Scientist: At the heart of this site is a glycine, with no side chain to cover its backbone. The target is a Cro/CI family transcriptional regulator from Gammaproteobacteria: MSPIEVAVKAVGSQAALARELGVSAPFVSQMVSGVKNVPPGLCRAIEALTGGEVTAEQLRPDVFERVATESAA

The starting binder is a nanobody, numbered sequentially along its chain: QVKLEESGGGLVQAGGSLRLSCAASGSLSSYISMGWFRQAPGKEREFVADILFSRDSTYYADSVKGRFTIYRDNYKNTVYLQMNSLKPEDTAVYYCNAVRRRTYDDYWGQGTQVTVSS

Co-folded model of the target and the binder:
């Protein structure tokens, strides 16, 4: 189960998650299907809505969970 | 086209204050959220603060809670980060991130350097 699917289940439904975030239900469906990424600006809100069951780092590891790579190479 | 113009960075003594600005192209009503991330050399990118406009909700990293305040000015289409009680650990490049309402795509600014000397 993807992190966004876990978040939908934790909140109760795709419609419920859309209402809590203030986004369209079609957009939530697109995130669940993988057509759209979860935007960085929603990740902390989703984390809060799930009581931390889903984290921003799980939703967008490319934005929140990064290995520091500004080394001289 | 979305444009984010960051400003307000600079050099400041520990204990001092700075206010960062992120001016967005078009109205703030065109965005779902705007916020700030930061990255110091050799460290991971770190979330600082954001606003979810639809809920008027603000979120802060624990490391800045109580010292930093994020807020908006709808007339100037700008989000501000007021940074008080600055510490050397706050030294980083600060990046603005915005999520567009129409597309849900996100956009990043070029970054503004904040340097806090002891």
């Amino acid at each position: 189960m993807s992190p966004i699917e876990v978040a939908v289940k934790a909140v109760g439904s795709q419609a419920a998650l859309a209402r809590e975030l203030g986004v369209s239900a079609p957009f939530v469906s697109q995130m669940v299907s993988g057509v759209k990424n979860v935007p960085p600006g929603l990740c902390r809100a989703i984390e809060a809505l799930t009581g931390g069951e889903v984290t921003a780092e799980q939703l967008r590891p490319d934005v929140f969970e990064r290995v520091a790579t500004e080394s001289a190479a | 086209q979305v444009k984010l113009e960051e400003s307000g960075g600079g050099l400041v003594q520990a204990g001092g204050s700075l206010r960062l600005s992120c001016a967005a192209s078009g109205s703030l009503s065109s965005y779902i959220s705007m916020g700030w991330f930061r990255q110091a050399p050799g460290k991971e990118r770190e979330f600082v603060a954001d606003i979810l406009f639809s809920r008027d909700s603000t979120y802060y990293a624990d490391s800045v809670k109580g010292r930093f305040t994020i807020y908006r000015d709808n007339y100037k289409n700008t989000v501000y980060l007021q940074m008080n009680s600055l510490k050397p650990e706050d030294t980083a490049v600060y990046y603005c991130n915005a999520v567009r309402r129409r597309t849900y795509d996100d956009y990043w600014g070029q970054g503004t350097q904040v340097t806090v000397s002891s």

Colleague: Every structure and outcome here is a model's prediction, plausible but unverified by measurement. Each round mutates the baseline, the best binder so far, and only improvements carry forward.

Scientist: CDR2 gets methionine in place of Leu52, which grazes the target's Leu21 and Leu42, and glutamate in place of Tyr59, which rests on its Arg44 and Ala45. Does that sacrifice binding strength?

Colleague: Yes, predicted strength falls. Met52 packs against both leucines, but Glu59 keeps only Arg44. Losing the ring's coverage may be the cost.

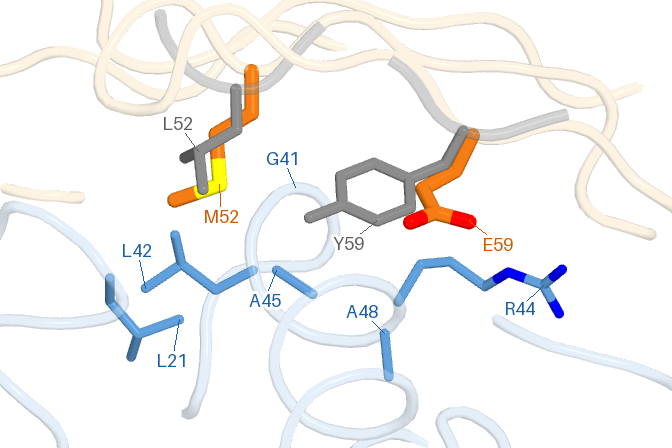
Methionine at 52 and glutamate at 59 near the target's Leu21, Leu42 and Arg44, with old side chains gray, new ones orange and target residues blue. These views use one predicted model apiece and draw its polar contacts as dashes; the discussion ignores those that don't recur across predictions.

Scientist: Arginine in place of Ser54, which touches the target's Gly22 and hydrogen-bonds to its Leu21 backbone: keep or toss?

Colleague: Either; predicted binding is about the same, so serine stays. Arginine bonds to the target's Arg19 backbone instead, apparently an even trade.

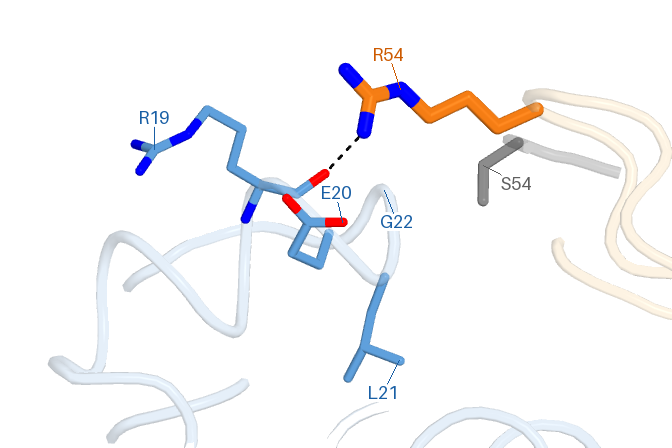
Arginine at 54 beside the target's Arg19, Leu21 and Gly22.

Scientist: Suppose the baseline acquires arginine in place of Ser57, which has no steady contact, and histidine in place of Tyr59, on the target's Arg44 and Ala45. Which way does binding move?

Colleague: Upward, most likely, and both join the baseline. Arg57 forms a salt bridge with the target's Glu20, while His59 preserves tyrosine's contacts. The added charge pair plausibly helps, though neither mutation is isolated.

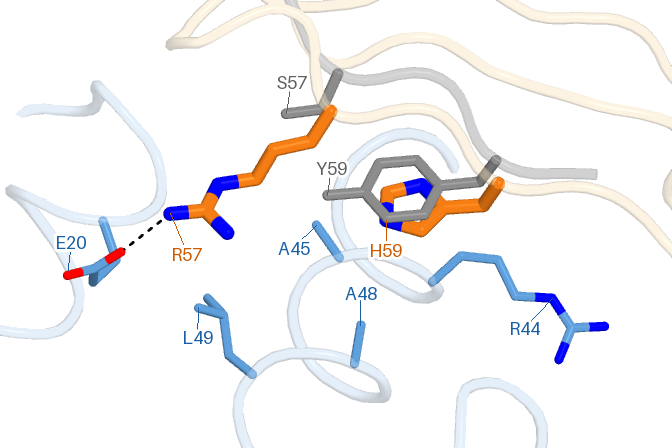
Arginine at 57 and histidine at 59 with the target's Glu20, Arg44 and Ala45.

Scientist: Next is arginine in place of Ser54, now barely in contact, with threonine in place of CDR3's Tyr104, which covers the target's Val23 and Phe27 and bonds to its Ser24 backbone. Is binding diminished?

Colleague: Yes, greatly; the model finds no convincing complex. Since Arg54 is tolerated on the earlier baseline, suspicion falls on losing the aromatic ring.

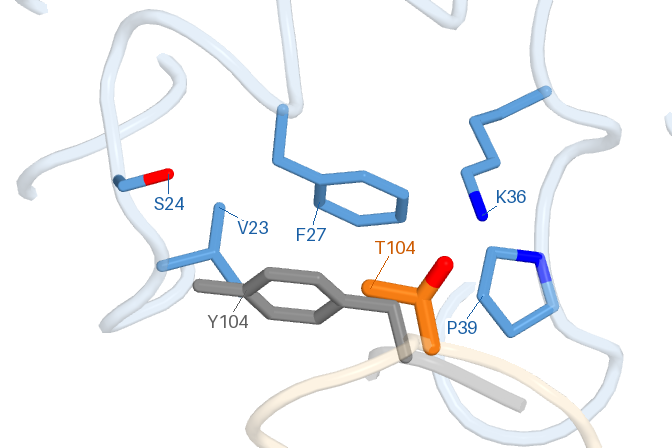
Threonine at 104 near the target's Val23, Ser24 and Phe27.

Scientist: CDR1's Ile32 leans on the target's Leu42. Does lysine in place of Ile32 make a stronger or weaker candidate?

Colleague: Far weaker, it seems, with no reliable docking. A charge probably suits this greasy patch poorly.

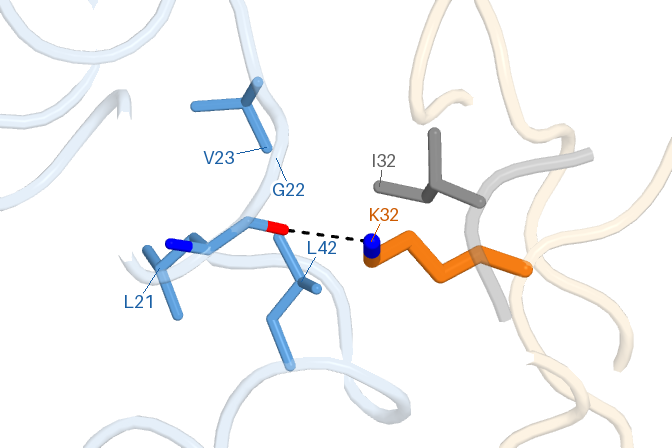
Lysine at 32 near the target's Val23 and Leu42.

Scientist: Does glutamate in place of CDR3's Asp106, which lies against the target's Pro40, sacrifice strength?

Colleague: No, predicted strength improves, and the baseline takes it. Glu106 keeps Pro40 and adds a salt bridge to the target's Arg60. One extra methylene apparently brings the charge within reach.

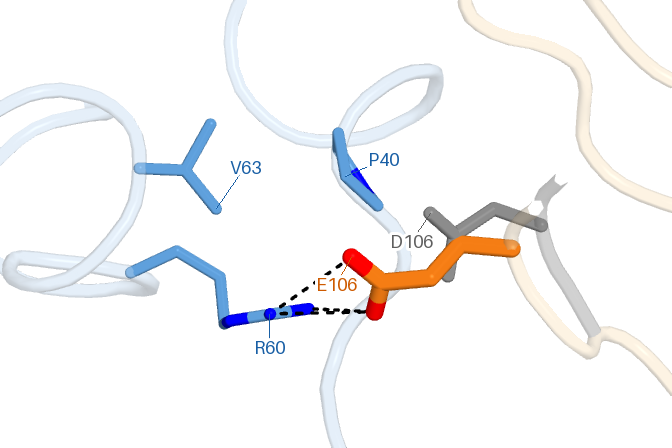
Glutamate at 106 with the target's Pro40 and Arg60.

Scientist: Arginine in place of Asn97, also against the target's Pro40, plus lysine in place of Tyr104, over its Val23 and Phe27: keep or toss?

Colleague: Toss; predicted binding worsens sharply, and no clear arrangement emerges. Both put long, charged chains against nonpolar surface, so either could be responsible.

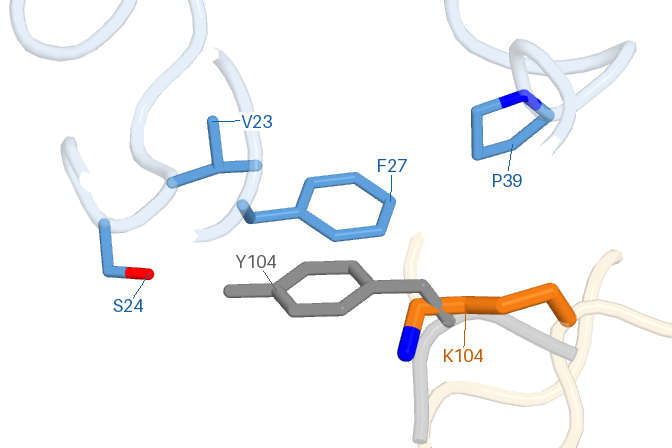
Lysine at 104 near the target's Val23 and Phe27.

Scientist: Imagine lysine in place of His59, on the target's Arg44 and Ala45, and isoleucine in place of Asn97, on its Pro40. Where does binding go?

Colleague: Steeply downward, most likely; the docking becomes uncertain. Lysine may repel Arg44, or branched isoleucine may fit badly beside the proline.

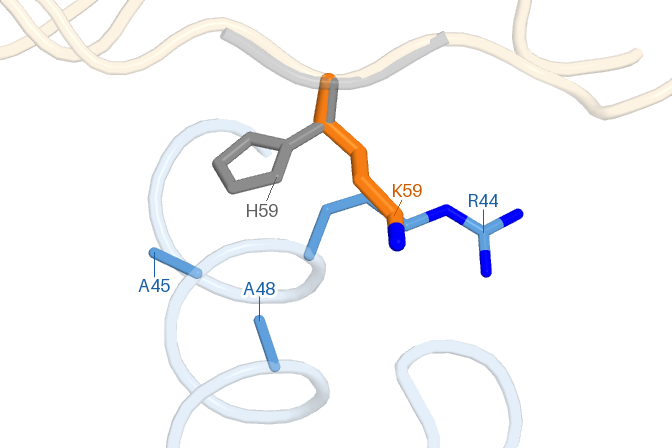
Lysine at 59 near the target's Arg44 and Ala45.

Scientist: CDR1's Ser33 sits on that central glycine, the target's Gly41. Is binding diminished with leucine in place of Ser33?

Colleague: Yes, severely in the prediction, which settles on no placement. The glycine lets the binder approach closely, probably leaving little room for leucine.

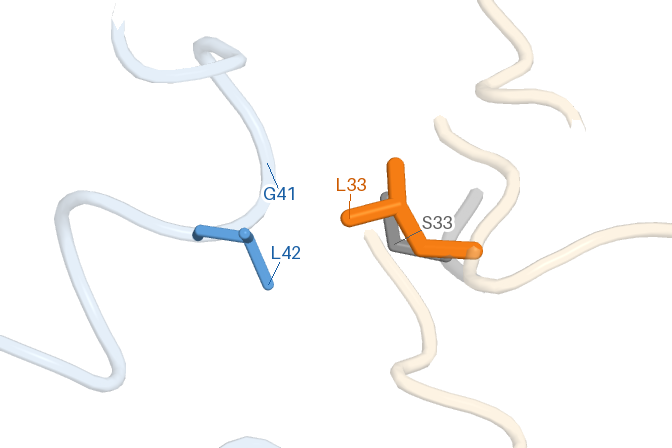
Leucine at 33 facing the target's Gly41 and Leu42.

Scientist: With threonine in place of CDR3's Val99, which touches the target's Pro39, is the candidate stronger or weaker?

Colleague: Weaker, it seems. Threonine still touches Pro39, so the contacts don't explain the drop.

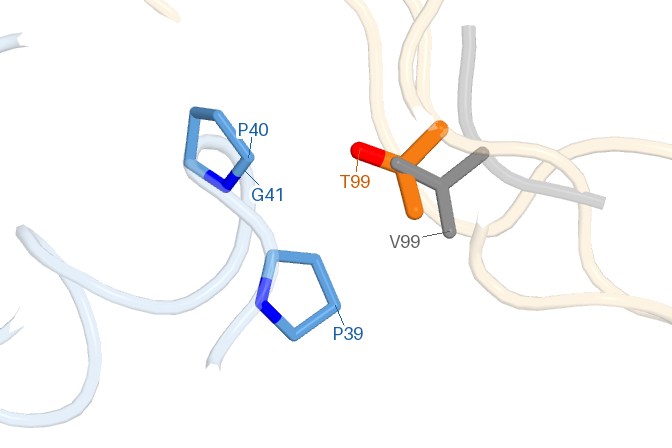
Threonine at 99 beside the target's Pro39 and Gly41.

Scientist: Take tyrosine in place of CDR2's Asp50, which skims the target's Pro40, Gly41 and Arg44, and lysine in place of Arg57, bonded to its Glu20. Is strength sacrificed?

Colleague: Yes, heavily, the model predicts, and it offers no trustworthy complex. Tyrosine may crowd the helix, and lysine may grip Glu20 less well than arginine.

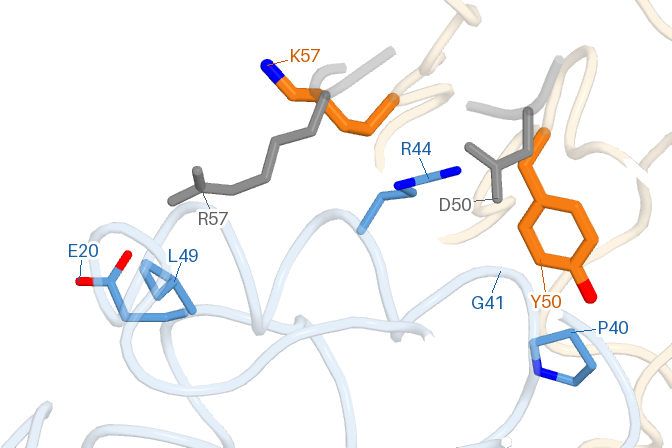
Tyrosine at 50 and lysine at 57 with the target's Glu20, Gly41 and Arg44.

Scientist: Phenylalanine in place of Asp50, near the target's Gly41, and serine in place of Tyr104, on its Val23 and Phe27: keep or toss?

Colleague: Toss; expected binding is far worse, with no dependable fit. The pair adds bulk where space looks scarce and removes it from a hydrophobic patch.

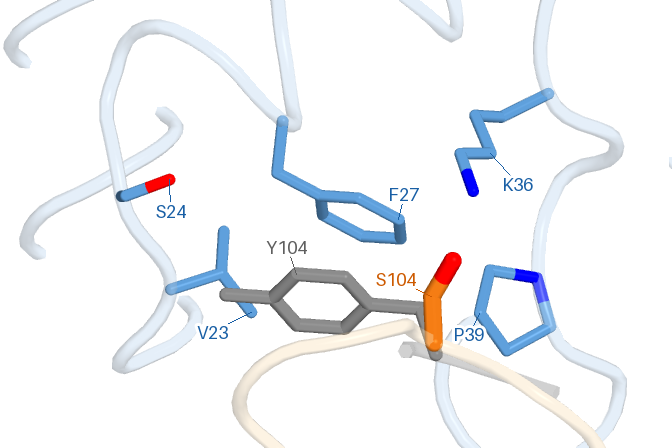
Serine at 104 near the target's Val23 and Phe27.

Scientist: If the baseline acquires only lysine in place of Asn97, against the target's Pro40, which way does binding move?

Colleague: Far downward, most likely, again without a credible complex. With the arginine and isoleucine variants, this suggests a snug spot suited to a compact, neutral, polar residue.

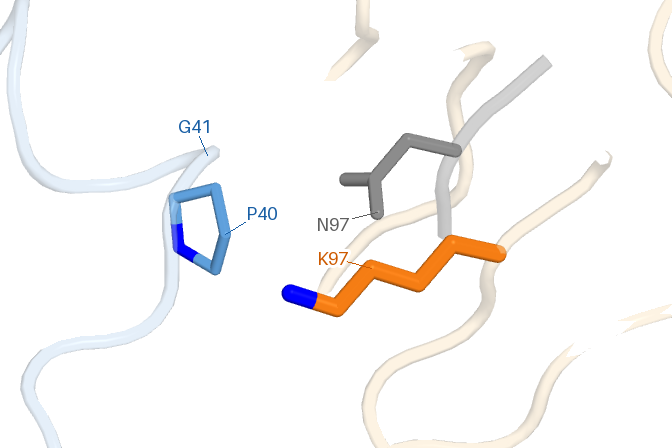
Lysine at 97 by the target's Pro40 and Gly41.

Scientist: Consider threonine in place of Ser33, on the target's Gly41, and aspartate in place of Glu106, bridged to its Arg60. Is binding diminished?

Colleague: Yes, predicted binding drops a long way. Thr33 gains a hydrogen bond to the Gly41 backbone, but the Arg60 bridge disappears, as does binder packing on the target's Leu42. Shortening the acid probably hurts, and threonine's branch may too.

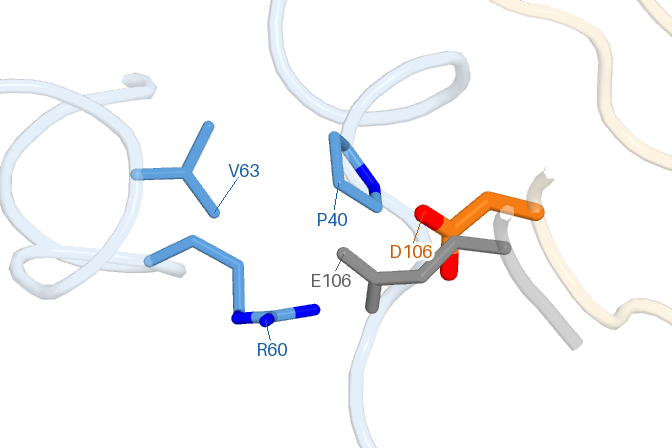
Aspartate at 106 with the target's Pro40 and Arg60.

Scientist: What about glutamine in place of Asp50, near the target's Gly41, and histidine in place of Arg57, paired with its Glu20? Stronger or weaker?

Colleague: Much weaker, it seems. Gln50 bonds to the Gly41 backbone, but His57 finds no steady partner, and the binder's Arg55 also loses its Glu20 bridge. Leaving that acid unpaired likely outweighs the new bond.

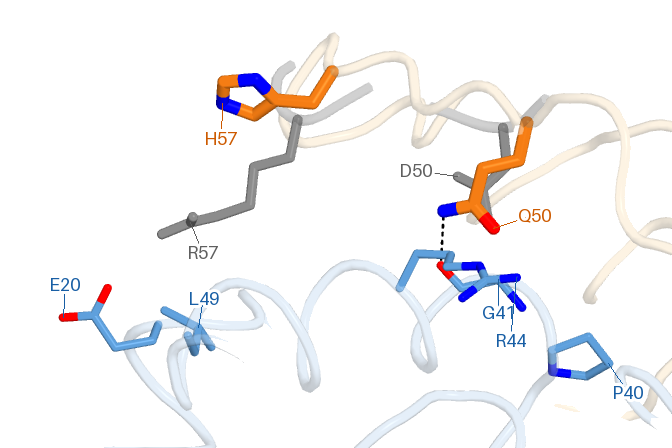
Glutamine at 50 and histidine at 57 with the target's Glu20 and Gly41.

Scientist: Does lysine in place of Arg55, bridged to the target's Glu20, with tyrosine in place of His59, on its Arg44 and Ala45, sacrifice strength?

Colleague: Yes, modelled strength declines. Tyrosine keeps histidine's contacts, while lysine touches Glu20 without a salt bridge. That may be the cost, though binder packing on the target's Leu42 also slips.

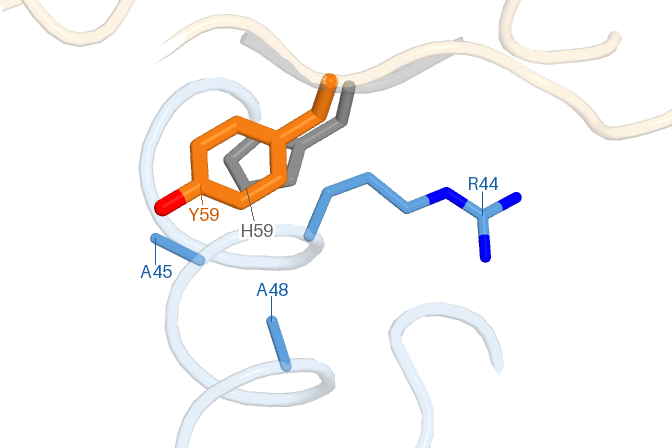
Tyrosine at 59 by the target's Arg44 and Ala45.

Scientist: Alanine in place of Ser33, on the target's Gly41, and aspartate in place of Val99, on its Pro39: keep or toss?

Colleague: Keep; predicted binding improves, and both enter the baseline. Those contacts survive, Asp99 hydrogen-bonds to the Gly41 backbone, and the binder's Ile32 reaches the target's Val23. Alanine presumably fits the narrow space while the carboxylate accepts a backbone NH, but the credit can't be divided.

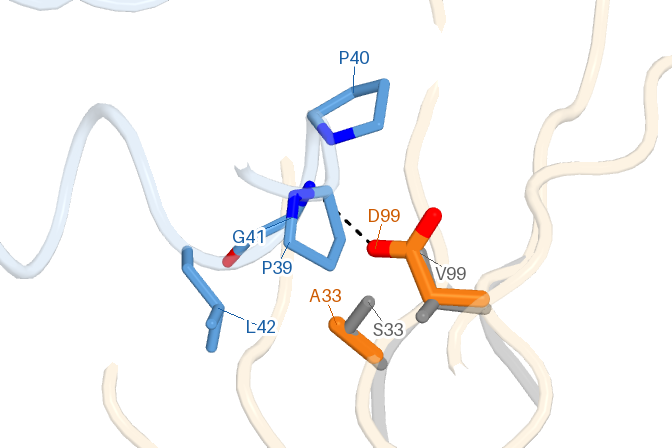
Alanine at 33 and aspartate at 99 around the target's Pro39 and Gly41.

Scientist: Suppose we put leucine in place of Ala33, on the target's Gly41, and phenylalanine in place of Tyr104, on its Val23 and Phe27. Where does binding go?

Colleague: Sharply downward, most likely. Leu33 adds the target's Leu42, Phe104 trades Val23 for its Lys36, and the binder's Arg55 loses its Glu20 bridge. Leucine may wedge the binder out of position; its earlier result alone means the missing hydroxyl needn't be to blame.

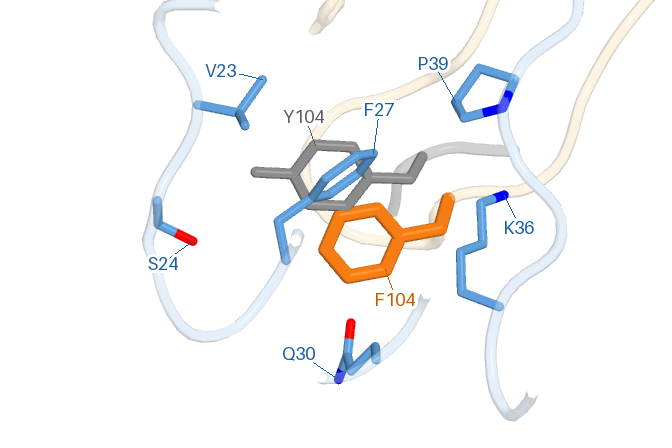
Phenylalanine at 104 among the target's Val23, Phe27 and Lys36.

Scientist: Which design is best overall?

Colleague: The one carrying Ala33, Arg57, His59, Asp99 and Glu106, predicted to bind far better than the start, with a confidently modelled interface: QVKLEESGGGLVQAGGSLRLSCAASGSLSSYIAMGWFRQAPGKEREFVADILFSRDRTHYADSVKGRFTIYRDNYKNTVYLQMNSLKPEDTAVYYCNADRRRTYDEYWGQGTQVTVSS

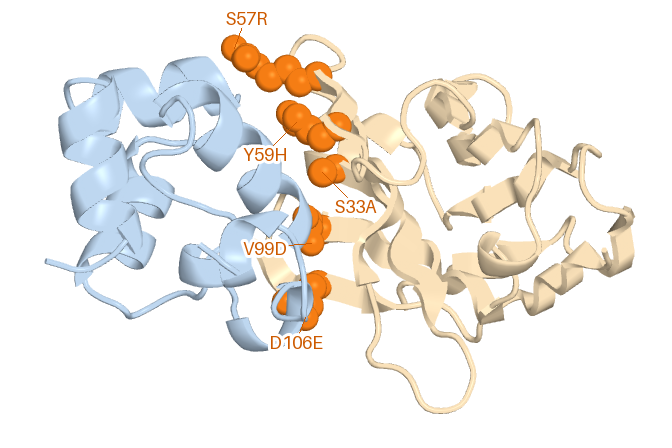
The final complex, target pale blue and binder pale orange, with side chains that differ from the start as orange spheres.

Scientist: So what does this target want?

Colleague: The predictions favor a close fit around the target's Pro39, Pro40 and Gly41, with binder position 33 tiny, asparagine at 97 and aspartate at 99. They favor arginines at 55 and 57 for the target's Glu20, and glutamate at 106 to reach its Arg60.

Hydrophobic Ile32 and Leu52, with Tyr104, cover the target's Leu21, Val23, Phe27 and Leu42, while a ring at 59 lies over its Arg44 and Ala45. The binder's framework residues Phe37, Phe47 and Trp108, never mutated here, pack against the target's Val63 and Phe64.

The predictions disfavor bulk at 33 and positive charge at 32 or 97. Replacing Asp50, Tyr104 or either arginine also looks risky, though that evidence comes only from paired mutations.